Designing a nanobody against a polyhydroxyalkanoic acid system protein

The target, a polyhydroxyalkanoic acid system protein from a Planctomycetota bacterium: MAKVPLDGLRIEVPHAASSAEVAGRLEAFAQDMAQNKFREWGVSIVRHGETHLQLAGRRDGTHFDAEVRAEDRRAVVSLTGSIELSRLKLTLAGGVQGVRRRVEDELAATLREHLA

The starting nanobody, numbered sequentially along the chain: QVQLQESGGGLVQAGGSLRLSCAASGSTSSINLMGWYRQAPGKQRELVAHSTRSGRTAYADSVKGRFTISRDNAKNTVYLQMNSLKPEDTAVYYCNAENLFKVLTPEEYWGQGTQVTVSS

Co-folded model of the target and the binder:
């Protein structure tokens, strides 16, 4: 098995609502994902003030921590953690940087679709 | 939802050849990695070979030079050509399909398996 760090990954997604409204929408979305698609991850969600969320989850050898900041015109997601996968899958995905790029792309696409 | 159907298993003498097929059906547009795993009695399931839609391949060391994976993208089908078969290749062979781009929310599917038995 191999591990790919998530540290330093950062996603920005535009929005046109208030920061408090966006944070609320993202919290509700995160709660829905935690109870359905990510049920096995034991996702914790903590809201700090009106515009910040802290998320964390773990499944097998993979774990993540995410900070979500709803800014004036964008939402910013910052990640730490690591992904565990087989060395064969790591090679096929394009190595460490390939996996990191796929994580960024997957998150950005999902958030853009939800915030649109 | 994706369904995988394997075929081509059977009994063969050592040194012989078999060709496995796996056809994918259903919502296959997101599937970009297909391949084969095998599981012998009392052993863990192990990867045999994978192929991406673009034709990039990878093999377990134990089968390199003897097995060849190929794809027919128009039919959403992957093939495993198994040559120079040995008794230790005896196992149930499972087709696997994945969306390699879904790292955080894995999307993978499995066939029901096909028996390959190599007699000495």
């Amino acid at each position: 098995m191999a591990k790919v760090p998530l540290d330093g990954l950062r996603i920005e997604v535009p929005h046109a609502a208030s920061s408090a409204e966006v944070a609320g929408r993202l919290e509700a979305f995160a709660q829905d994902m935690a109870q359905n698609k990510f049920r096995e991850w034991g996702v914790s969600i903590v809201r700090h003030g009106e515009t910040h969320l802290q998320l964390a989850g773990r499944r097998d050898g993979t774990h993540f921590d995410a900070e979500v900041r709803a800014e004036d015109r964008r939402a910013v997601v910052s990640l730490t953690g690591s992904i565990e996968l087989s060395r064969l899958k790591l090679t096929l995905a394009g190595g460490v940087q390939g996996v990191r790029r796929r994580v960024e792309d997957e998150l950005a696409a999902t958030l853009r679709e939800h915030l649109a | 939802q994706v369904q995988l159907q394997e075929s081509g298993g059977g009994l063969v003498q050592a040194g012989g050849s078999l060709r496995l097929s796996c056809a994918a059906s259903g919502s296959t547009s997101s599937i970009n990695l297909m391949g084969w795993y095998r599981q012998a009695p009392g052993k863990q399931r192990e990867l045999v070979a994978h192929s991406t839609r673009s034709g990039r391949t990878a093999y377990a060391d134990s089968v390199k030079g003897r097995f060849t994976i190929s794809r027919d993208n128009a039919k959403n089908t992957v093939y495993l050509q198994m040559n120079s078969l040995k008794p230790e290749d005896t196992a149930v062979y499972y087709c696997n399909a994945e969306n390699l781009f879904k790292v955080l929310t894995p999307e993978e599917y499995w066939g029901q398996g096909t028996q390959v038995t190599v007699s000495s």

Every structure here, and every gain, loss or tie in binding, is a computed estimate rather than a measurement.

1. Problem: The starting binder has no reliable pose, so its contacts are unknown. What do Ala58Phe in CDR2 and Val103Tyr in CDR3 do together? Solution: The candidate is predicted to bind worse, and the start remains the running best. The placement is still uncertain, and neither substitution can be singled out.

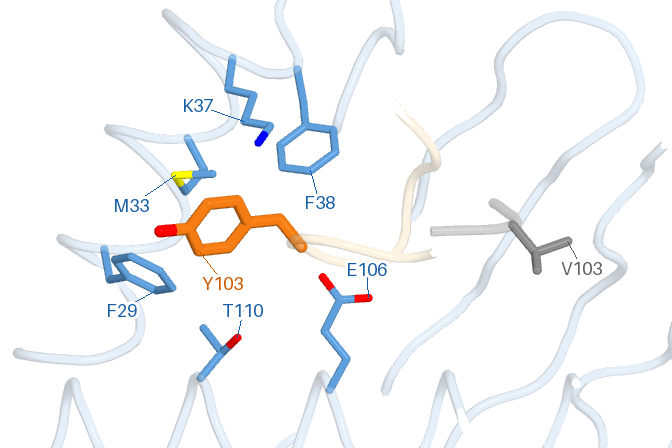
Val103Tyr near target Phe38 and Glu106, with the old binder overlaid on the new pose (old side chain gray, new orange, target blue). Each close-up shows one of several predicted models, with close polar atoms joined by dashes; only those that persist from model to model count as bonds in the text.

2. Problem: How does Phe101His fare, at a CDR3 position with no established contacts? Solution: Predicted binding is about the same, so Phe101 stays. The histidine hydrogen-bonds to target Arg102, apparently without a net benefit.

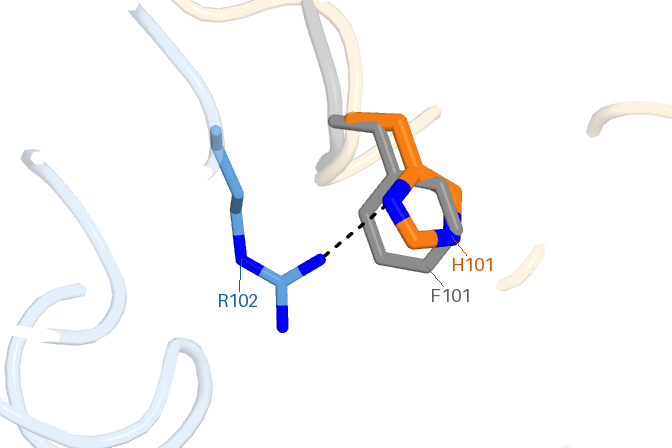
Phe101His beside target Arg102.

3. Problem: Binder Ala58 has no known partner either. What comes of Ala58Leu? Solution: The prediction hardly moves, and the substitution is dropped. The binder still lacks a dependable pose, leaving no contacts to interpret.

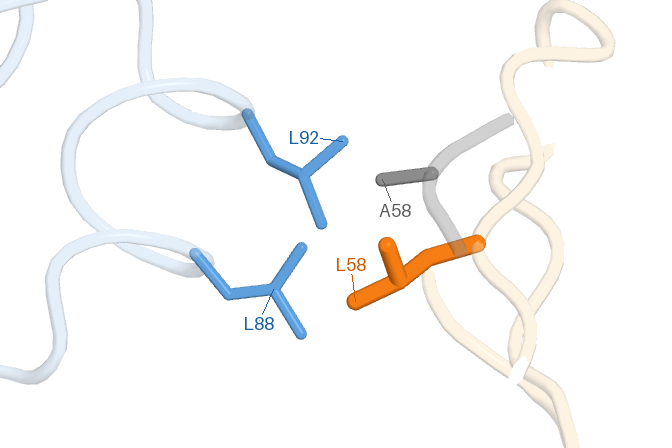
Ala58Leu with target Leu88 and Leu92.

4. Problem: What does Leu100Trp do in CDR3, where the leucine's contacts are likewise unresolved? Solution: This candidate is a better predicted binder and becomes the running best. Trp100 lies against target Leu85, Lys89, Leu92 and Ala93. Its broad ring probably anchors the loop by covering this largely nonpolar, mostly helical patch.

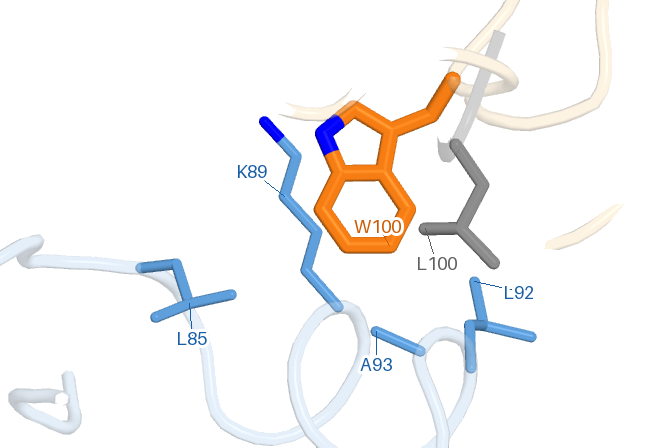
Leu100Trp with target Leu85, Lys89, Leu92 and Ala93.

5. Problem: In the running best, Ala58 just grazes target Leu88. How does Ala58Phe fare alone? Solution: It is predicted to bind worse and is set aside. The pose becomes uncertain, so contacts cannot explain the decline.

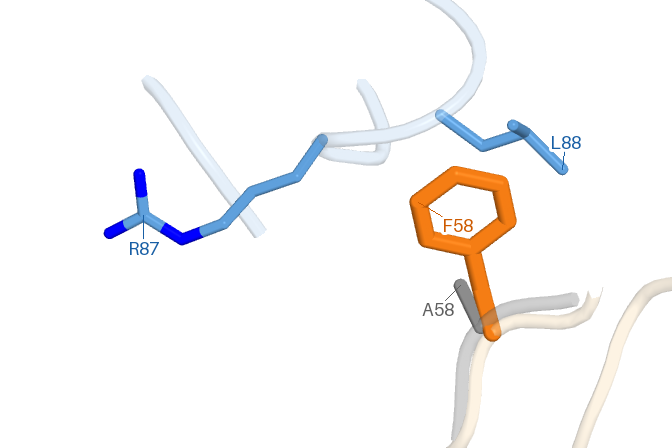
Ala58Phe overlaid on the earlier design's pose, near target Arg87 and Leu88.

6. Problem: Arg56 in the binder's CDR2 rests on target Leu88. What is the effect of Arg56Ile? Solution: Predicted binding is essentially unchanged, and arginine stays. Ile56 only brushes Leu88, and binder Trp100 loses touch with target Leu85. The arginine's charge seems dispensable here.

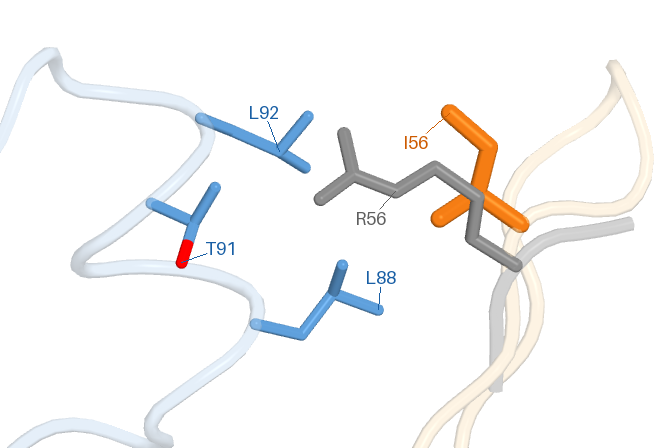
Arg56Ile with target Leu88, Thr91 and Leu92.

7. Problem: Leu104 in CDR3 sits against target Val103 and Leu107, with a backbone hydrogen bond to target Glu106. What happens with Leu104Thr? Solution: The candidate is predicted to bind far better and takes over as the running best. Thr104 keeps the Val103 contact and the backbone bond, and trades Leu107 for packing and a side-chain hydrogen bond with Glu106. Threonine likely suits this mixed surface by offering a methyl group to the valine and a hydroxyl to the carboxylate. The gain comes even though binder Trp100 leaves target Leu85 and binder Phe101 loses a backbone bond to target Arg102.

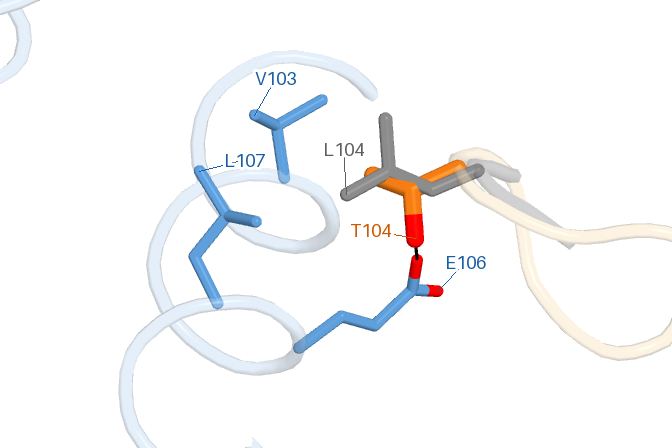
Leu104Thr with target Val103, Glu106 and Leu107.

8. Problem: Binder Arg56 still leans on target Leu88. What about Arg56Leu? Solution: The two designs are about level in predicted binding, so the running best stands. Leucine makes the same contact, suggesting that arginine contributes mainly through its hydrocarbon stem.

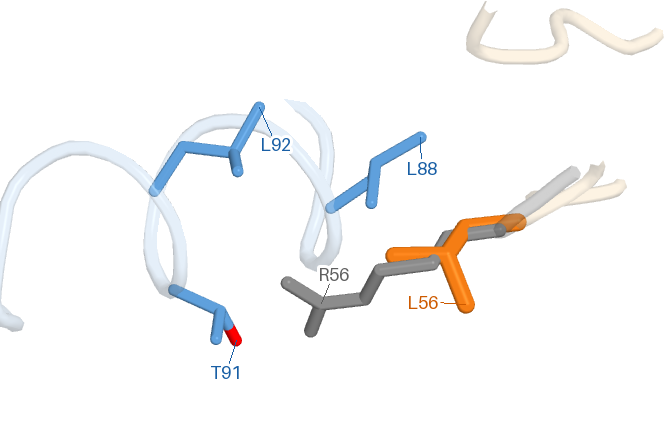
Arg56Leu with target Leu88, Thr91 and Leu92.

9. Problem: Binder Arg56 touches target Leu88, while Trp100 covers target Lys89 and Ala93. How do Arg56Leu and Trp100Leu fare together? Solution: The pair makes a far poorer predicted binder, with no reliable pose, and is discarded. Since Arg56Leu alone was neutral, the likely cause is losing the tryptophan, whose broad surface leucine cannot match.

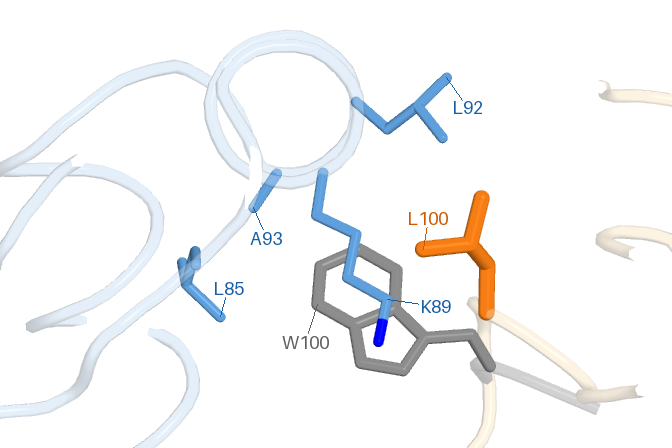
Trp100Leu overlaid on the earlier design's pose, with target Leu85, Lys89, Leu92 and Ala93.

10. Problem: Binder Ala58 skims target Leu88, and Phe101 makes only glancing contact with target Arg102 and Glu106. What do Ala58Phe and Phe101Ser do together? Solution: This candidate is predicted to bind better, and both substitutions enter the running best. Phe58 spreads across target Met1, Ser86, Arg87 and Leu88, and binder His50 now packs against Ser86. Ser101 remains peripheral. The ring's wider coverage plausibly helps, but the credit cannot be divided. Ala58Phe was unfavorable before Thr104 and Ser101 were present, so its value seems to depend on context.

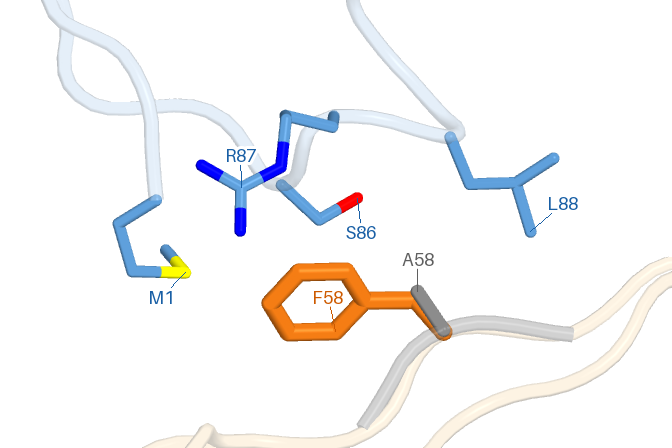
Ala58Phe with target Met1, Ser86, Arg87 and Leu88.

11. Problem: Binder Thr104 contacts target Val103 and hydrogen-bonds to target Glu106 through both backbone and side chain. What does Thr104Asp do? Solution: It is predicted to bind much worse, and threonine stays. No dependable pose emerges. Aspartate would replace a hydrogen-bond donor with a negative charge beside the glutamate, probably causing repulsion.

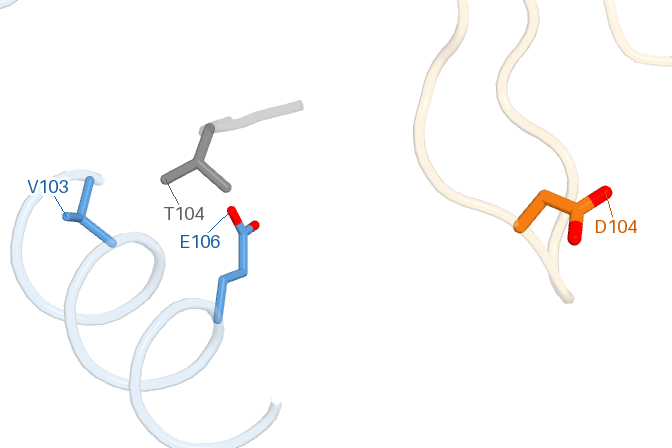
Thr104Asp overlaid on the earlier design's pose, with target Val103 and Glu106.

12. Problem: The backbone of Pro106 in CDR3 hydrogen-bonds to target Lys37. How does Pro106Asp fare? Solution: The result is a much poorer predicted binder and is not kept. Asp106 scarcely reaches Lys37, despite their opposite charges. Binder Val103 gains contact with the target's own Val103, but binder Arg45 loses its salt bridge to target Asp60, binder Thr52 leaves target Leu88, and binder Thr104 loses its side-chain bond to target Glu106. Such scattered losses suggest that proline's rigidity holds the loop in a shape that seats the whole binder.

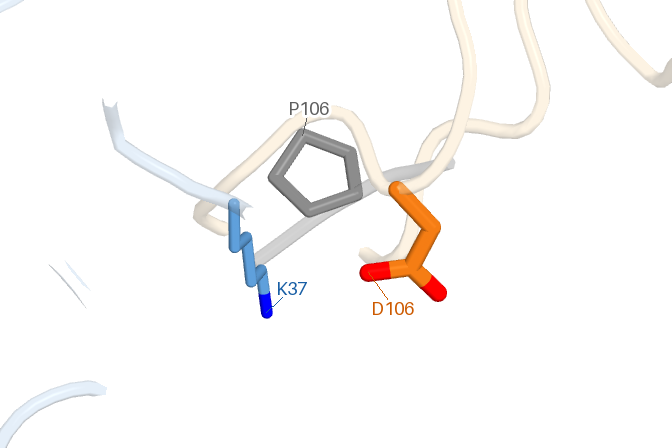
Pro106Asp beside target Lys37.

13. Problem: Binder Phe58 spans target Met1, Ser86, Arg87 and Leu88. What follows from Phe58Ile? Solution: The candidate is predicted to bind far worse, so phenylalanine remains. Isoleucine reaches only Arg87 and Leu88, and binder His50 stops packing on target Ser86 and Lys89. A shorter, branched side chain apparently cannot cover this patch as the flat ring does.

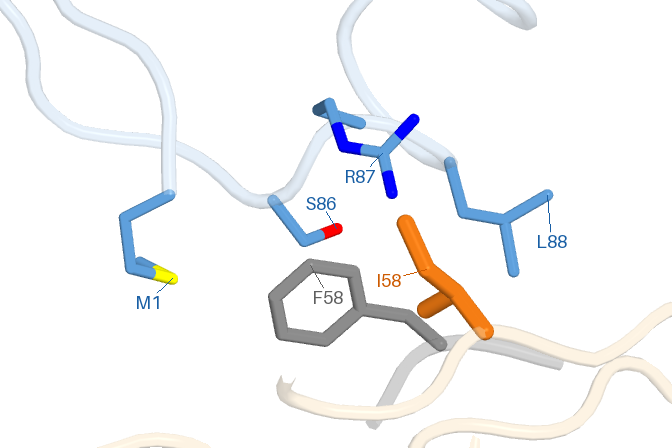
Phe58Ile with target Met1, Ser86, Arg87 and Leu88.

14. Problem: Binder Val103 lies against target Arg102 and forms a backbone hydrogen bond to target Glu106. What is the effect of Val103Arg? Solution: This is a far poorer predicted binder, and valine is retained. The pose is no longer trustworthy. A long, positive side chain may crowd the helix and repel Arg102, even with a glutamate nearby.

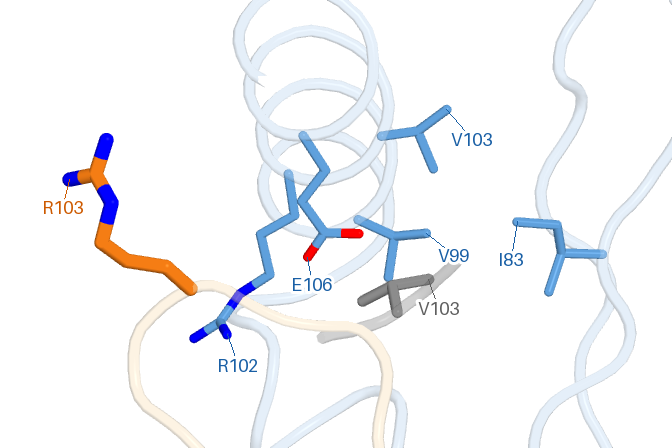
Val103Arg overlaid on the earlier design's pose, with target Val99, Arg102, Val103 and Glu106.

15. Problem: Binder Thr104 engages target Val103 and Glu106, and binder Pro106 bonds through its backbone to target Lys37. What do Thr104Tyr and Pro106Asp do together? Solution: They yield a candidate predicted to bind much worse, with no settled pose, and neither is kept. Tyrosine may be too bulky here, but Pro106Asp was already very costly alone, so the tyrosine's share is unknown.

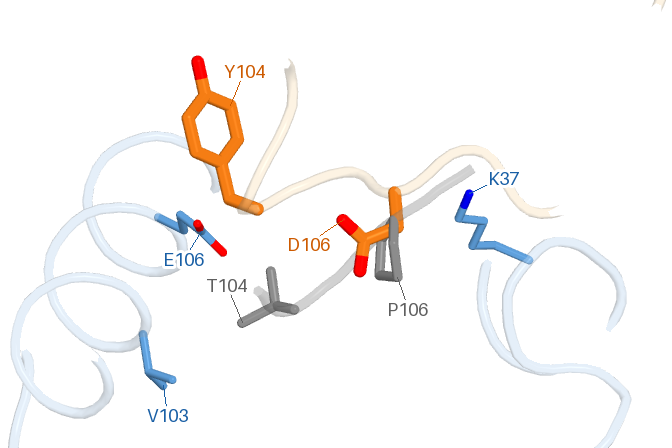
Thr104Tyr and Pro106Asp overlaid on the earlier design's pose, with target Lys37, Val103 and Glu106.

16. Problem: With binder Phe58 still covering target Met1 and Ser86 through Leu88, how does Phe58Val compare? Solution: It is predicted to bind far worse, and the running best holds. Valine touches only Leu88, and binder His50 loses both its hydrogen bond and its packing with Ser86. As with isoleucine, being nonpolar seems insufficient without the ring's reach.

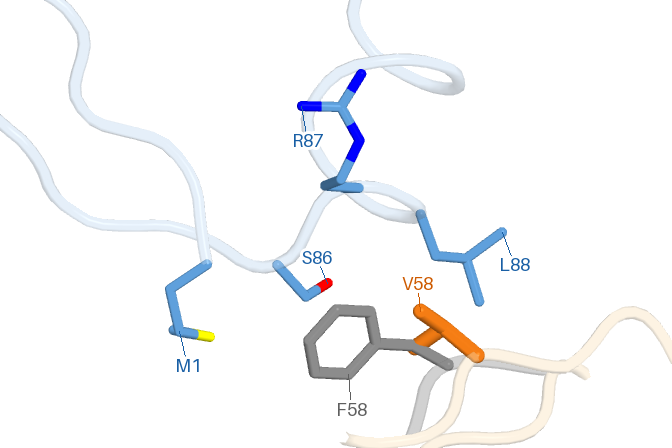
Phe58Val with target Met1, Ser86, Arg87 and Leu88.

17. Problem: Binder Arg56 continues to rest on target Leu88. What does Arg56Tyr do? Solution: The candidate is a much poorer predicted binder and is dropped. Its placement is uncertain. Since isoleucine and leucine were tolerated in earlier designs, the wide, stiff ring may simply not fit.

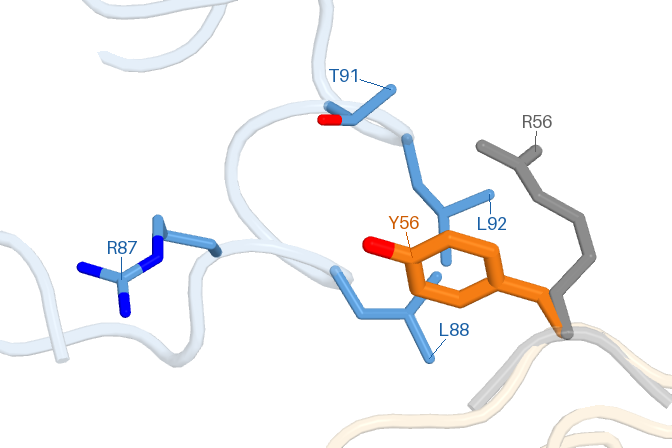
Arg56Tyr overlaid on the earlier design's pose, with target Arg87, Leu88, Thr91 and Leu92.

The overall best is candidate 10, which carries Ala58Phe, Leu100Trp, Phe101Ser and Leu104Thr. It has a confidently modelled interface and is predicted to bind far better than the start.

Its sequence: QVQLQESGGGLVQAGGSLRLSCAASGSTSSINLMGWYRQAPGKQRELVAHSTRSGRTFYADSVKGRFTISRDNAKNTVYLQMNSLKPEDTAVYYCNAENWSKVTTPEEYWGQGTQVTVSS

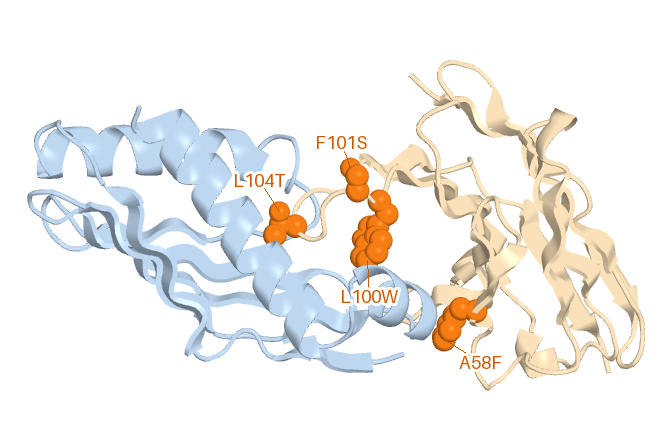
The final complex, with the target pale blue, the binder pale orange and side chains that differ from the start as orange spheres.

Against this target, the predictions favor broad aromatic side chains at binder positions 100 and 58. Trp100 covers target Lys89, Leu92 and Ala93, while Phe58, in the company of Thr104 and Ser101, covers target Met1 and Ser86 through Leu88. They also favor a small hydrogen-bond donor at 104 facing target Glu106, a compact valine at 103 and proline at 106. Positions 56 and 101 look more forgiving, accepting aliphatic and polar replacements respectively. Untested salt bridges complete the modelled interface, joining binder Arg45, Glu98 and Glu108 to target Asp60, Lys89 and Arg59, in that order.

The predictions argue against trading either aromatic anchor for a smaller aliphatic side chain, and against aspartate at binder position 104 or 106, arginine at 103 and tyrosine at 56.